# Reading a nanobody interface with YbeY, swap by swap

The starting design is a 126-residue nanobody that sits against the endoribonuclease YbeY from Alphaproteobacteria, using all three CDRs and part of its framework.

Starting nanobody: QVQLQESGGGLVQAGGSLRLSCAASGSLSSDVNMGWYRQAPGKEREFVAGISSRGGKRYADSVKGRFTISRDNAKNTVYLQMNSLKPEDTAVYYCAVRERRFRRGGGPTLTLNDYWGQGTQVTVSS

YbeY target: MVRTEPTERPFDRRPEIAVSVAAVGWTRALPDAPAICRAAARATLESTASGGTGDSTVEISILLTGDAQAQNLNRDYRGRDEPTNVLSFPGFPGFPAAGENTPPLPPGAPWMLGDVIVAYETVEAEAERDGKSLGDHLSHLVVHGVLHLLGFDHRTKAGARKMESLEISVLKTIGVGNPYR

Modelled complex:
């Protein structure tokens, strides 16, 4: 009797998701916010992967901050001096939109997708207004932000419907209800 | 202040090869992503190839298999080896860098800096 053990140890090519906390409100109100962010981002990557997520590694940086830093970034890099709940900055300037000419990520060293910035005060106020837990709202905004890093947008009605459908399905895989109800 | 300078462009016959270089002067953090973009007359600038700070590479479909991107971190230089050139590769080629500075301590802050070269002409004759 011959026993064959595959000596398959492809190094795990799990996404590298770094979460940094810059506003104390996150620490006080939602101590597990970093874990929530990692789960939401990972679920988004798994749901949208083509060409095998296990063969390629991506990097995402998530910054949990406040309105002041988010507004400064929105002004300095988007030209809009106003509060915002989430911002996404691709790792490369002018990267092509997802879904058209976005080939599968090649195997090998990590590819930097970009940064997702989440503003505590705006997000907390939205969660309270809409009767959502802060954790569920954070999960939704991280999914939304990562889809933007992948090139999805909602500038057209068709794009908006597609992006919303992806958000709903991804959130379901992590036990978060439909945020559009 | 960071400045990018492309070199290696020129006129070449179809089927030929060129190697573009882009050297960054000034101080860059170690967390930089570098890429090549091109713009043909009357067209929008398009992505050609990119290489992340940790060496991950990506190519536009139109150049995959013909072009190879690489970097030398010690020289802050990115290269584009272009083989099997076609007339449709004729364009001004731009080097671009996105530098991330992420300062920890006292409340993490993110700064993004985008730098673009002035471009180098590549002309492929038939």
């Amino acid at each position: 009797m011959v026993r064959t053990e595959p000596t398959e140890r492809p190094f795990d090519r799990r996404p590298e998701i770094a979460v940094s906390v810059a506003a104390v409100g996150w620490t006080r109100a939602l101590p597990d916010a970093p874990a929530i962010c990692r789960a939401a981002a990972r679920a988004t990557l798994e749901s949208t992967a083509s060409g095998g997520t296990g063969d390629s590694t991506v990097e995402i940086s998530i910054l949990l901050t406040g309105d002041a830093q988010a507004q400064n970034l929105n002004r300095d890099y988007r030209g809009r001096d106003e509060p915002t709940n989430v911002l996404s900055f691709p790792g490369f300037p002018g990267f092509p939109a997802a879904g058209e000419n976005t080939p599968p990520l090649p195997p090998g060293a990590p590819w930097m997708l970009g940064d997702v910035i989440v503003a505590y005060e705006t997000v907390e106020a939205e969660a309270e207004r809409d009767g959502k837990s802060l954790g569920d709202h954070l999960s939704h905004l991280v999914v939304h932000g990562v889809l933007h890093l992948l090139g999805f947008d909602h500038r057209t009605k068709a794009g908006a419907r597609k992006m919303e459908s992806l958000e709903i399905s991804v959130l379901k895989t992590i036990g978060v209800g439909n945020p559009y109800r | 202040q960071v400045q990018l300078q492309e070199s290696g462009g020129g006129l070449v016959q179809a089927g030929g090869s060129l190697r573009l270089s882009c050297a960054a002067s000034g101080s860059l953090s170690s967390d930089v992503n570098m890429g090549w973009y091109r713009q043909a007359p009357g067209k929008e600038r398009e992505f050609v190839a990119g290489i992340s700070s940790r060496g991950g590479k990506r190519y536009a479909d139109s150049v995959k298999g013909r072009f190879t991107i690489s970097r030398d971190n010690a020289k802050n230089t990115v290269y584009l080896q272009m083989n099997s050139l076609k007339p449709e590769d004729t364009a001004v080629y731009y080097c671009a860098v996105r530098e991330r500075r992420f300062r920890r301590g006292g409340g993490p802050t993110l700064t993004l800096n985008d730098y673009w070269g002035q471009g180098t002409q590549v002309t492929v004759s038939s």

Residues are numbered sequentially along each chain, not by an antibody scheme. The binder's CDR3 reaches across the target's strands to helix residues Gln69 and Tyr77. CDR2 lies along the target loop around Pro110 and Trp111, while CDR1, framework aromatics and the base of CDR3 surround the target stretch from Gly91 to Phe95.

All structures here are modelled, and every binding verdict is predicted from them rather than measured. Each round makes its swaps on the baseline, the best design so far.

## Round 1: L110K

Q: We're thinking about L110K for the binder. Is it worth it?

A: Probably not; binding is predicted to fall sharply. In the baseline, CDR3 Leu110 rests against target Asp115, and its backbone hydrogen-bonds to target Gln69. Lysine might seem a natural partner for the aspartate, but the variant has no reliable pose. With target Leu63 and Ile117 nearby, the spot may be too greasy for a charge.

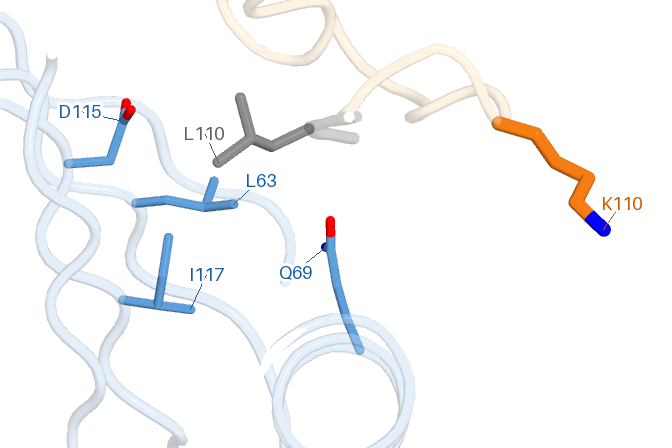
L110K laid onto the baseline pose, with the old side chain gray, the new one orange, and target Leu63, Gln69, Asp115 and Ile117 blue. Here and below, any dashes link polar atoms that lie close in one sampled model; the text follows the consensus of the predictions, so the two can differ.

## Round 2: R54P

Q: Could you assess whether R54P makes a better or a worse binder?

A: A worse binder, by prediction. CDR2 Arg54 forms salt bridges with target Glu16 and Glu59 and leans on target Pro110. Proline keeps only the Pro110 contact. Losing the charge pairing probably outweighs the new packing of binder Asn33 and Arg98 on target Gly91 and Phe92.

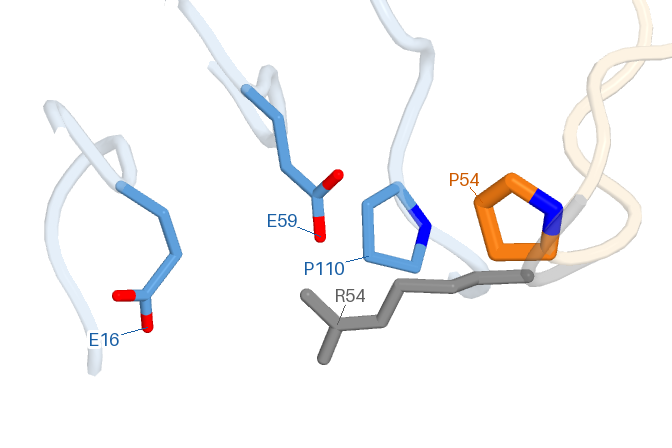
R54P beside target Glu16, Glu59 and Pro110.

## Round 3: K57I and E99D

Q: I'm deciding whether to order the K57I, E99D variant. Does it bind better or worse than the baseline?

A: Far worse; predicted binding drops steeply. CDR2 Lys57 only grazes target Pro106 and Trp111, and CDR3 Glu99 has no steady partner on the target. The variant cannot be placed with confidence, and these sparse contacts do not explain why.

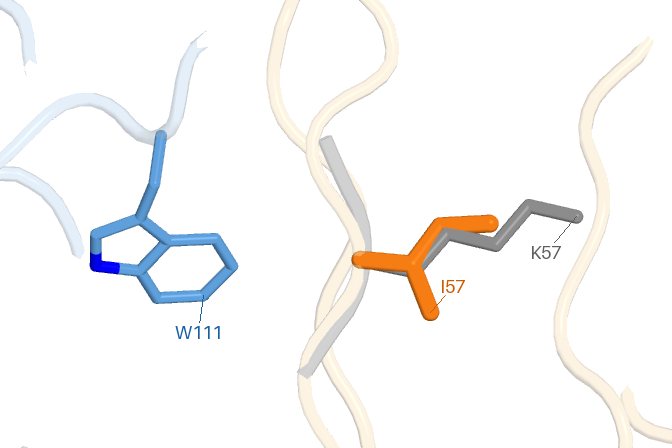
K57I laid onto the baseline pose near target Trp111.

## Round 4: S52A and L110S

Q: Do S52A and L110S cost us anything in binding?

A: Yes, a large loss is predicted. CDR2 Ser52 hydrogen-bonds to the backbone of target Pro110, and alanine lacks the hydroxyl for that. At binder position 110, serine gives up leucine's nonpolar bulk against target Asp115. No dependable pose emerges, and either swap could be responsible.

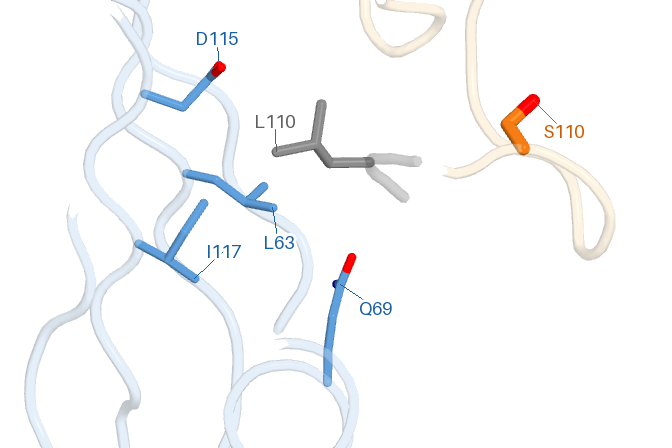
L110S laid onto the baseline pose among target Leu63, Gln69, Asp115 and Ile117.

## Round 5: N33L and I51D

Q: Tell me, does the N33L, I51D variant gain or lose affinity?

A: It loses much of its predicted affinity. CDR1 Asn33 hydrogen-bonds to the backbone of target Gly91 and sits against target Phe92 and Met112. A leucine side chain cannot make that bond. CDR2 Ile51 hardly reaches the target, but aspartate there may disturb the nanobody's core. The pose is uncertain, and the two effects cannot be separated.

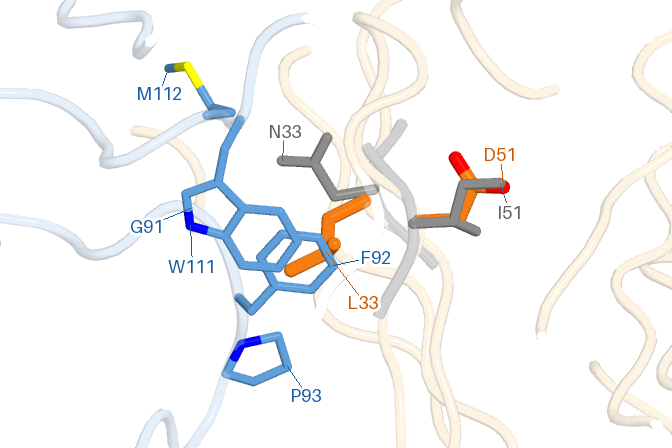
N33L and I51D laid onto the baseline pose near target Gly91, Phe92, Pro93, Trp111 and Met112.

## Round 6: R54V

Q: Is R54V worth making?

A: Probably not; binding is expected to fall a long way. Like proline, valine cannot replace binder Arg54's salt bridges to target Glu16 and Glu59, which again suggests that the positive charge matters. This variant has no trustworthy pose, so contacts cannot say why valine fares worse than proline.

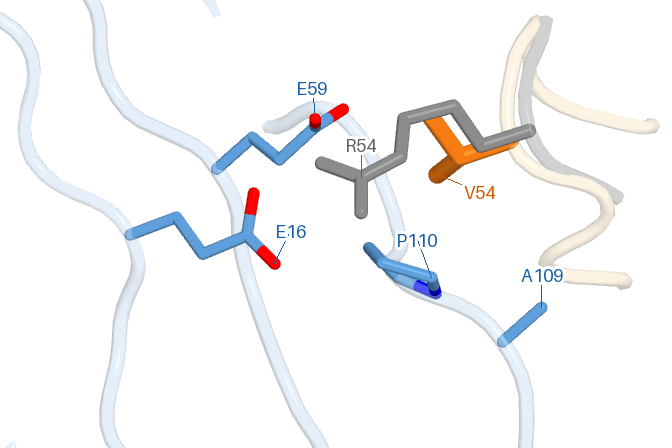
R54V laid onto the baseline pose beside target Glu16, Glu59, Ala109 and Pro110.

## Round 7: S52A and R100Y

Q: Would S52A with R100Y make this a better or a worse binder?

A: A much worse one, in the model. CDR3 Arg100 forms a salt bridge with target Asp115, hydrogen-bonds to target Ser61 and lies against target Met112. Tyrosine removes the charge, and the variant finds no convincing placement. Binder Ser52 loses its hydroxyl too, so the blame cannot be assigned.

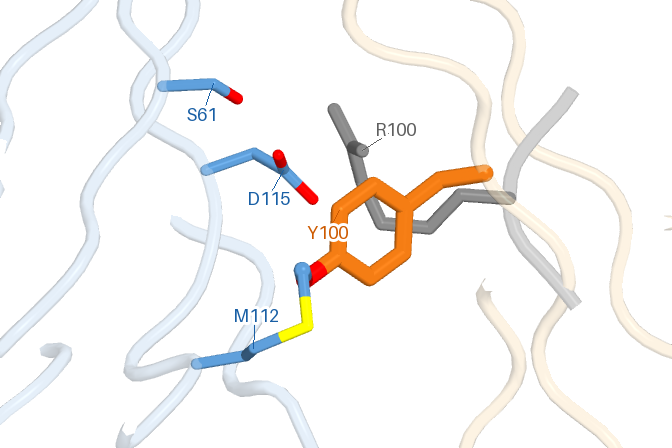
R100Y beside target Ser61, Met112 and Asp115.

## Round 8: G35S and R98V

Q: Before I order G35S with R98V, does it bind better or worse than the baseline?

A: Worse; computed binding drops heavily. CDR3 Arg98 hydrogen-bonds to the backbone of target Pro90 and lies along target Gly91 and Pro93. Valine may be too short to reach this loop. Serine also adds bulk at CDR1 Gly35, which just brushes target Phe92. With paired swaps and an unresolved pose, either could matter.

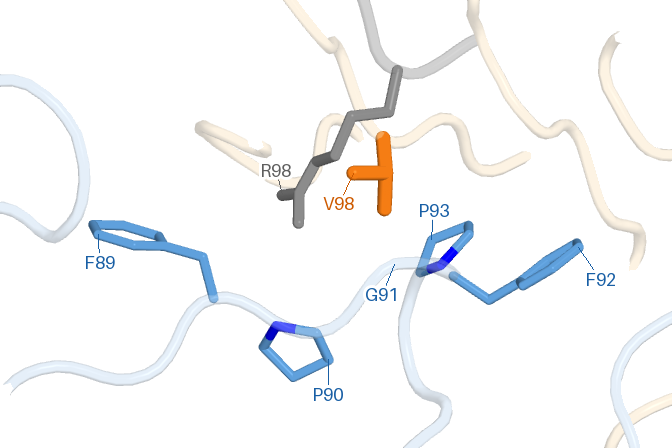
R98V beside the target stretch from Phe89 to Pro93.

## Round 9: S52P and D114S

Q: Is there a binding cost to S52P with D114S?

A: Yes, a severe one is predicted. Proline removes the binder Ser52 hydroxyl that bonds to target Pro110, and it may bend CDR2. Serine shortens CDR3 Asp114, which rests on target Pro93. The model gives no firm pose. Every variant lacking Ser52 fares badly, but each carries a second swap.

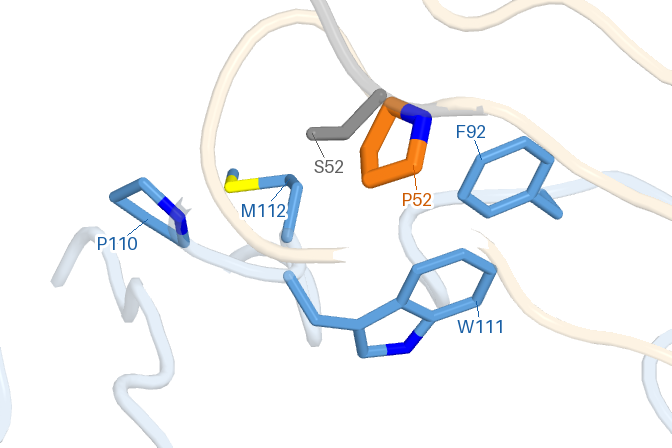
S52P laid onto the baseline pose near target Phe92, Pro110, Trp111 and Met112.

## Round 10: Y59F

Q: Does the Y59F variant gain or lose affinity?

A: Neither; predicted affinity is about the same. CDR2 position 59 makes no lasting target contact as tyrosine or phenylalanine, so the hydroxyl appears dispensable. Binder Arg58 picks up contact with target Leu105 without evident benefit, and the swap is not kept.

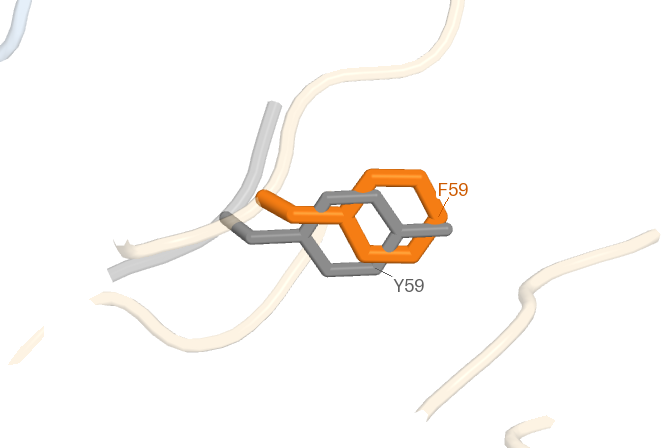
Y59F, with no target residue close enough to draw.

## Round 11: K57F and T111M

Q: We're considering K57F with T111M. Is it worth it?

A: Probably not; binding is predicted to fall. Both new side chains stay at the fringe, like the old ones: CDR2 Phe57 skims target Pro110 and Trp111, and CDR3 Met111 skims target Tyr77. They seem to add greasy surface without burying it. Binder Phe102 also loses its packing on target Ser20 and Leu63, though that need not be the cause.

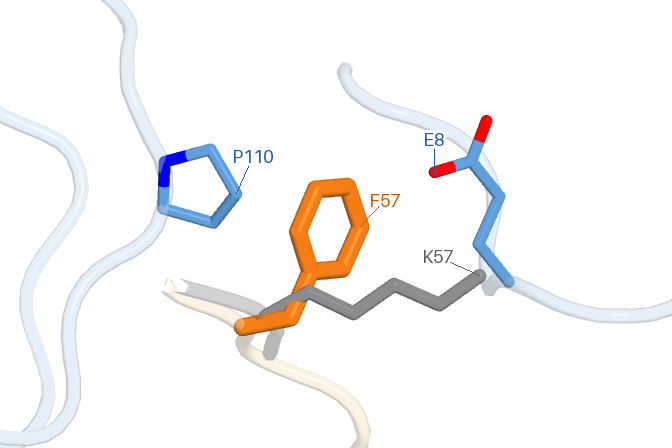
K57F near target Glu8 and Pro110, with the old binder laid onto the new pose.

## Round 12: R58G and D114E

Q: Could you judge whether R58G with D114E makes a better or a worse binder?

A: A better binder is predicted, and it becomes the baseline. CDR2 Arg58 lies against target Phe95 and Trp111, whereas glycine only grazes target Pro106 and Trp111. CDR3 Glu114 touches target Pro93 more lightly than aspartate does. Binder Pro108 loses contact with target Val21, and binder Phe102 leaves target Ser20 and Leu63, as it does in round 11 with the opposite outcome.

These thinner contacts do not explain the gain. Glycine might relieve crowding beside the target loop, but neither swap is tested alone.

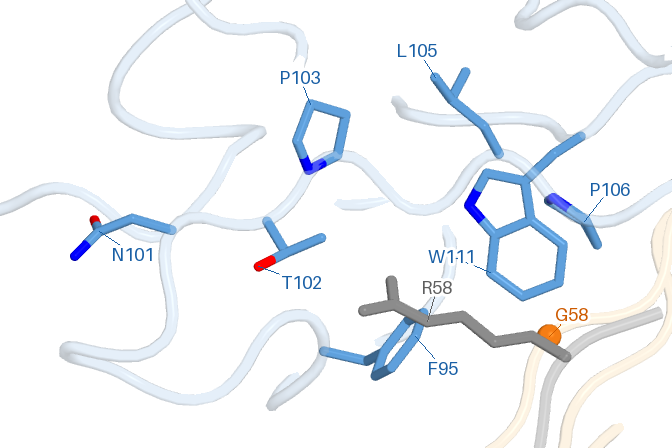
R58G beside the target loop, including Phe95, Leu105, Pro106 and Trp111.

## Round 13: I51W and R98T

Q: If I order I51W with R98T, will it bind better or worse than the new baseline?

A: Far worse, according to the prediction. Binder Thr98 loses arginine's hydrogen bond to target Pro90 and scarcely reaches target Gly91 and Pro93. Binder Trp51 only brushes target Phe92 despite its size. Framework Tyr37 and Phe47 gain some packing, but hydrogen bonds disappear between binder Arg100 and target Ser61, and between binder Leu110 and target Gln69. Either swap may be shifting how CDR3 sits.

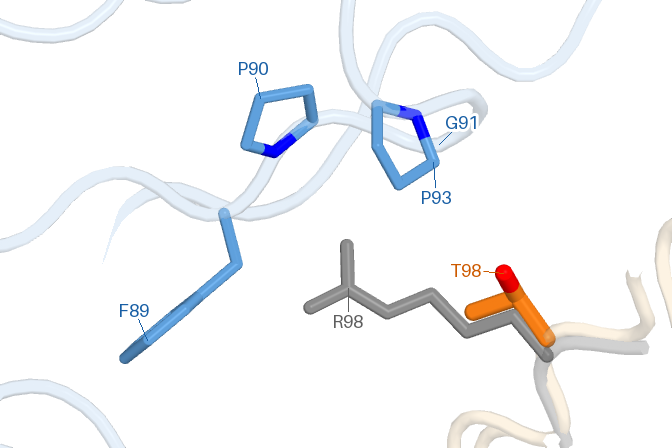
R98T beside target Phe89, Pro90, Gly91 and Pro93.

## Round 14: G56A

Q: Does G56A cost us anything?

A: No cost; modelled binding holds about level. CDR2 Gly56 makes a backbone-to-backbone hydrogen bond with target Pro110, which alanine trades for packing on target Ala109 and Trp111. Binder Arg54 loses its salt bridge to target Glu16, while binder Tyr37, Phe102 and Pro108 gain packing. The changes seem to cancel, and the baseline keeps glycine.

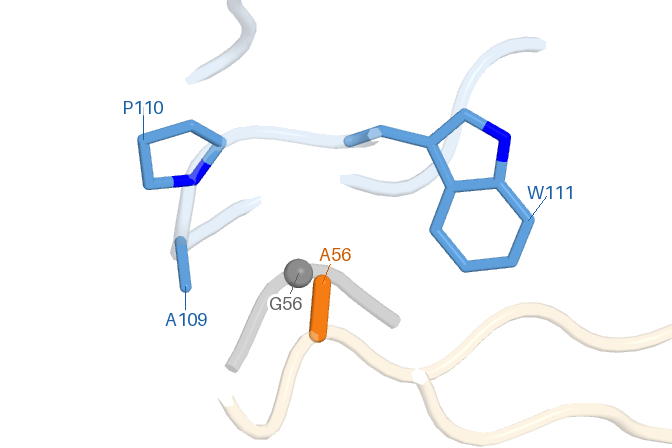
G56A beside target Ala109, Pro110 and Trp111.

## Round 15: K57Y and T109Y

Q: Tell me, does K57Y with T109Y gain or lose affinity?

A: It is expected to lose affinity. Glancing contacts become fuller ones, with CDR2 Tyr57 against target Pro106 and CDR3 Tyr109 against target Gln69. The contacts do not account for the decline, a reminder that more packing need not improve a design.

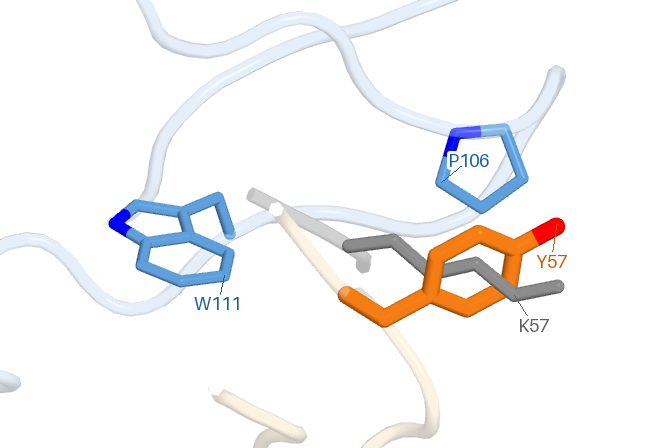
K57Y beside target Pro106 and Trp111.

## Round 16: M34W

Q: How about M34W? Is it worthwhile?

A: Probably not; a large fall in binding is predicted. CDR1 position 34 barely reaches target Phe92 with either side chain. It usually points into the nanobody's core, where tryptophan could displace its neighbours. Consistent with that, framework Phe47 leaves target Phe92 and Phe95 for target Pro103. Added packing by binder Asn33 and Tyr37 apparently fails to compensate.

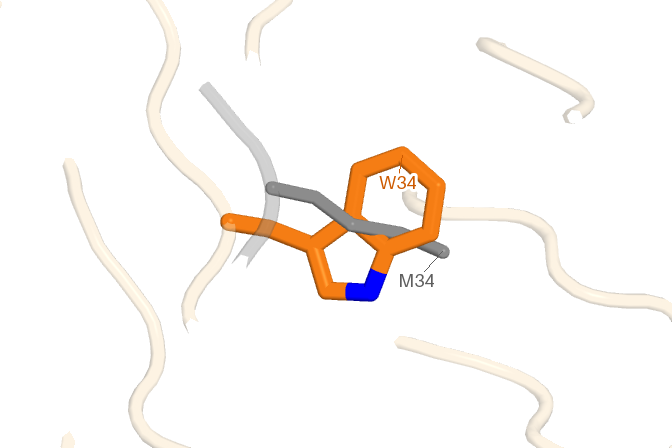
M34W, with no target residue near enough to show.

## Round 17: R98F

Q: Could you assess whether R98F gives a better or a worse binder?

A: A better binder, by prediction, and the swap is kept. Binder Phe98 gives up arginine's hydrogen bond to target Pro90, stays against target Pro93 and adds contact with target Phe92. Binder Pro108 also regains target Val21. A flat, nonpolar ring plausibly suits this phenylalanine and proline surface. Valine and threonine may be too small to cover it, although both come with other swaps.

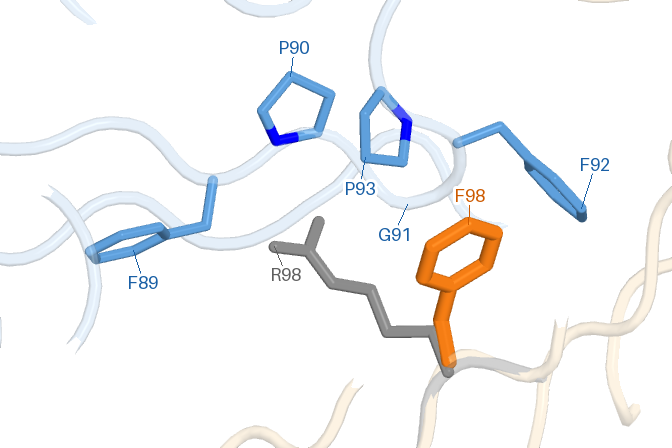
R98F beside target Phe89, Pro90, Gly91, Phe92 and Pro93.

## The resulting design

The best design overall carries R58G, R98F and D114E. It is predicted to bind far better than the start, and its interface is modelled with confidence.

Final nanobody: QVQLQESGGGLVQAGGSLRLSCAASGSLSSDVNMGWYRQAPGKEREFVAGISSRGGKGYADSVKGRFTISRDNAKNTVYLQMNSLKPEDTAVYYCAVFERRFRRGGGPTLTLNEYWGQGTQVTVSS

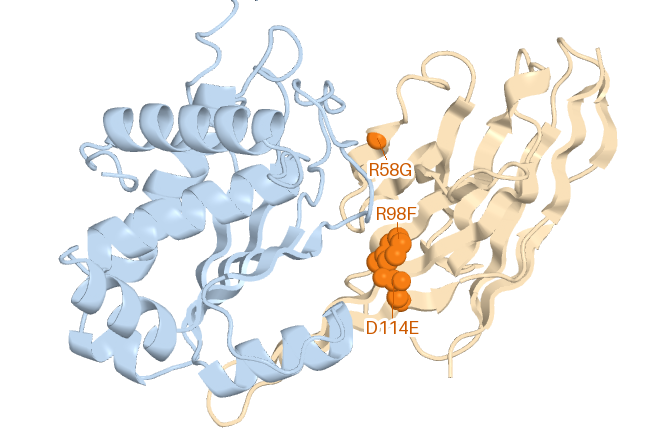
The whole final complex, with the target pale blue, the binder pale orange and the side chains that differ from the start as orange spheres.

## What this target wants from a binder

Around target Phe92, Pro93 and Phe95, the predictions favor aromatic side chains at binder positions 47 and 98. Binder Asn33 adds packing there, and Tyr37 hydrogen-bonds to the loop's backbone.

At the acidic sites they favor arginine, with binder Arg54 facing target Glu16 and Glu59, and binder Arg100 facing target Asp115. Of the two, only Arg54 is tested alone.

Beside target Pro110 and Trp111, they favor small CDR2 residues: serine at 52, and glycine or alanine at 56. Binder Gly58 is supported only together with Glu114.

Along CDR3, the backbones of Pro108, Leu110 and Leu112 bond to target Gln69 or Tyr77, while their nonpolar side chains cover the neighbouring surface.

The predictions argue against a positive charge at binder position 110, loss of the charge at 54 and tryptophan at 34. Less directly, paired swaps warn against short side chains at 98, replacing Ile51, and large hydrophobic residues at 57.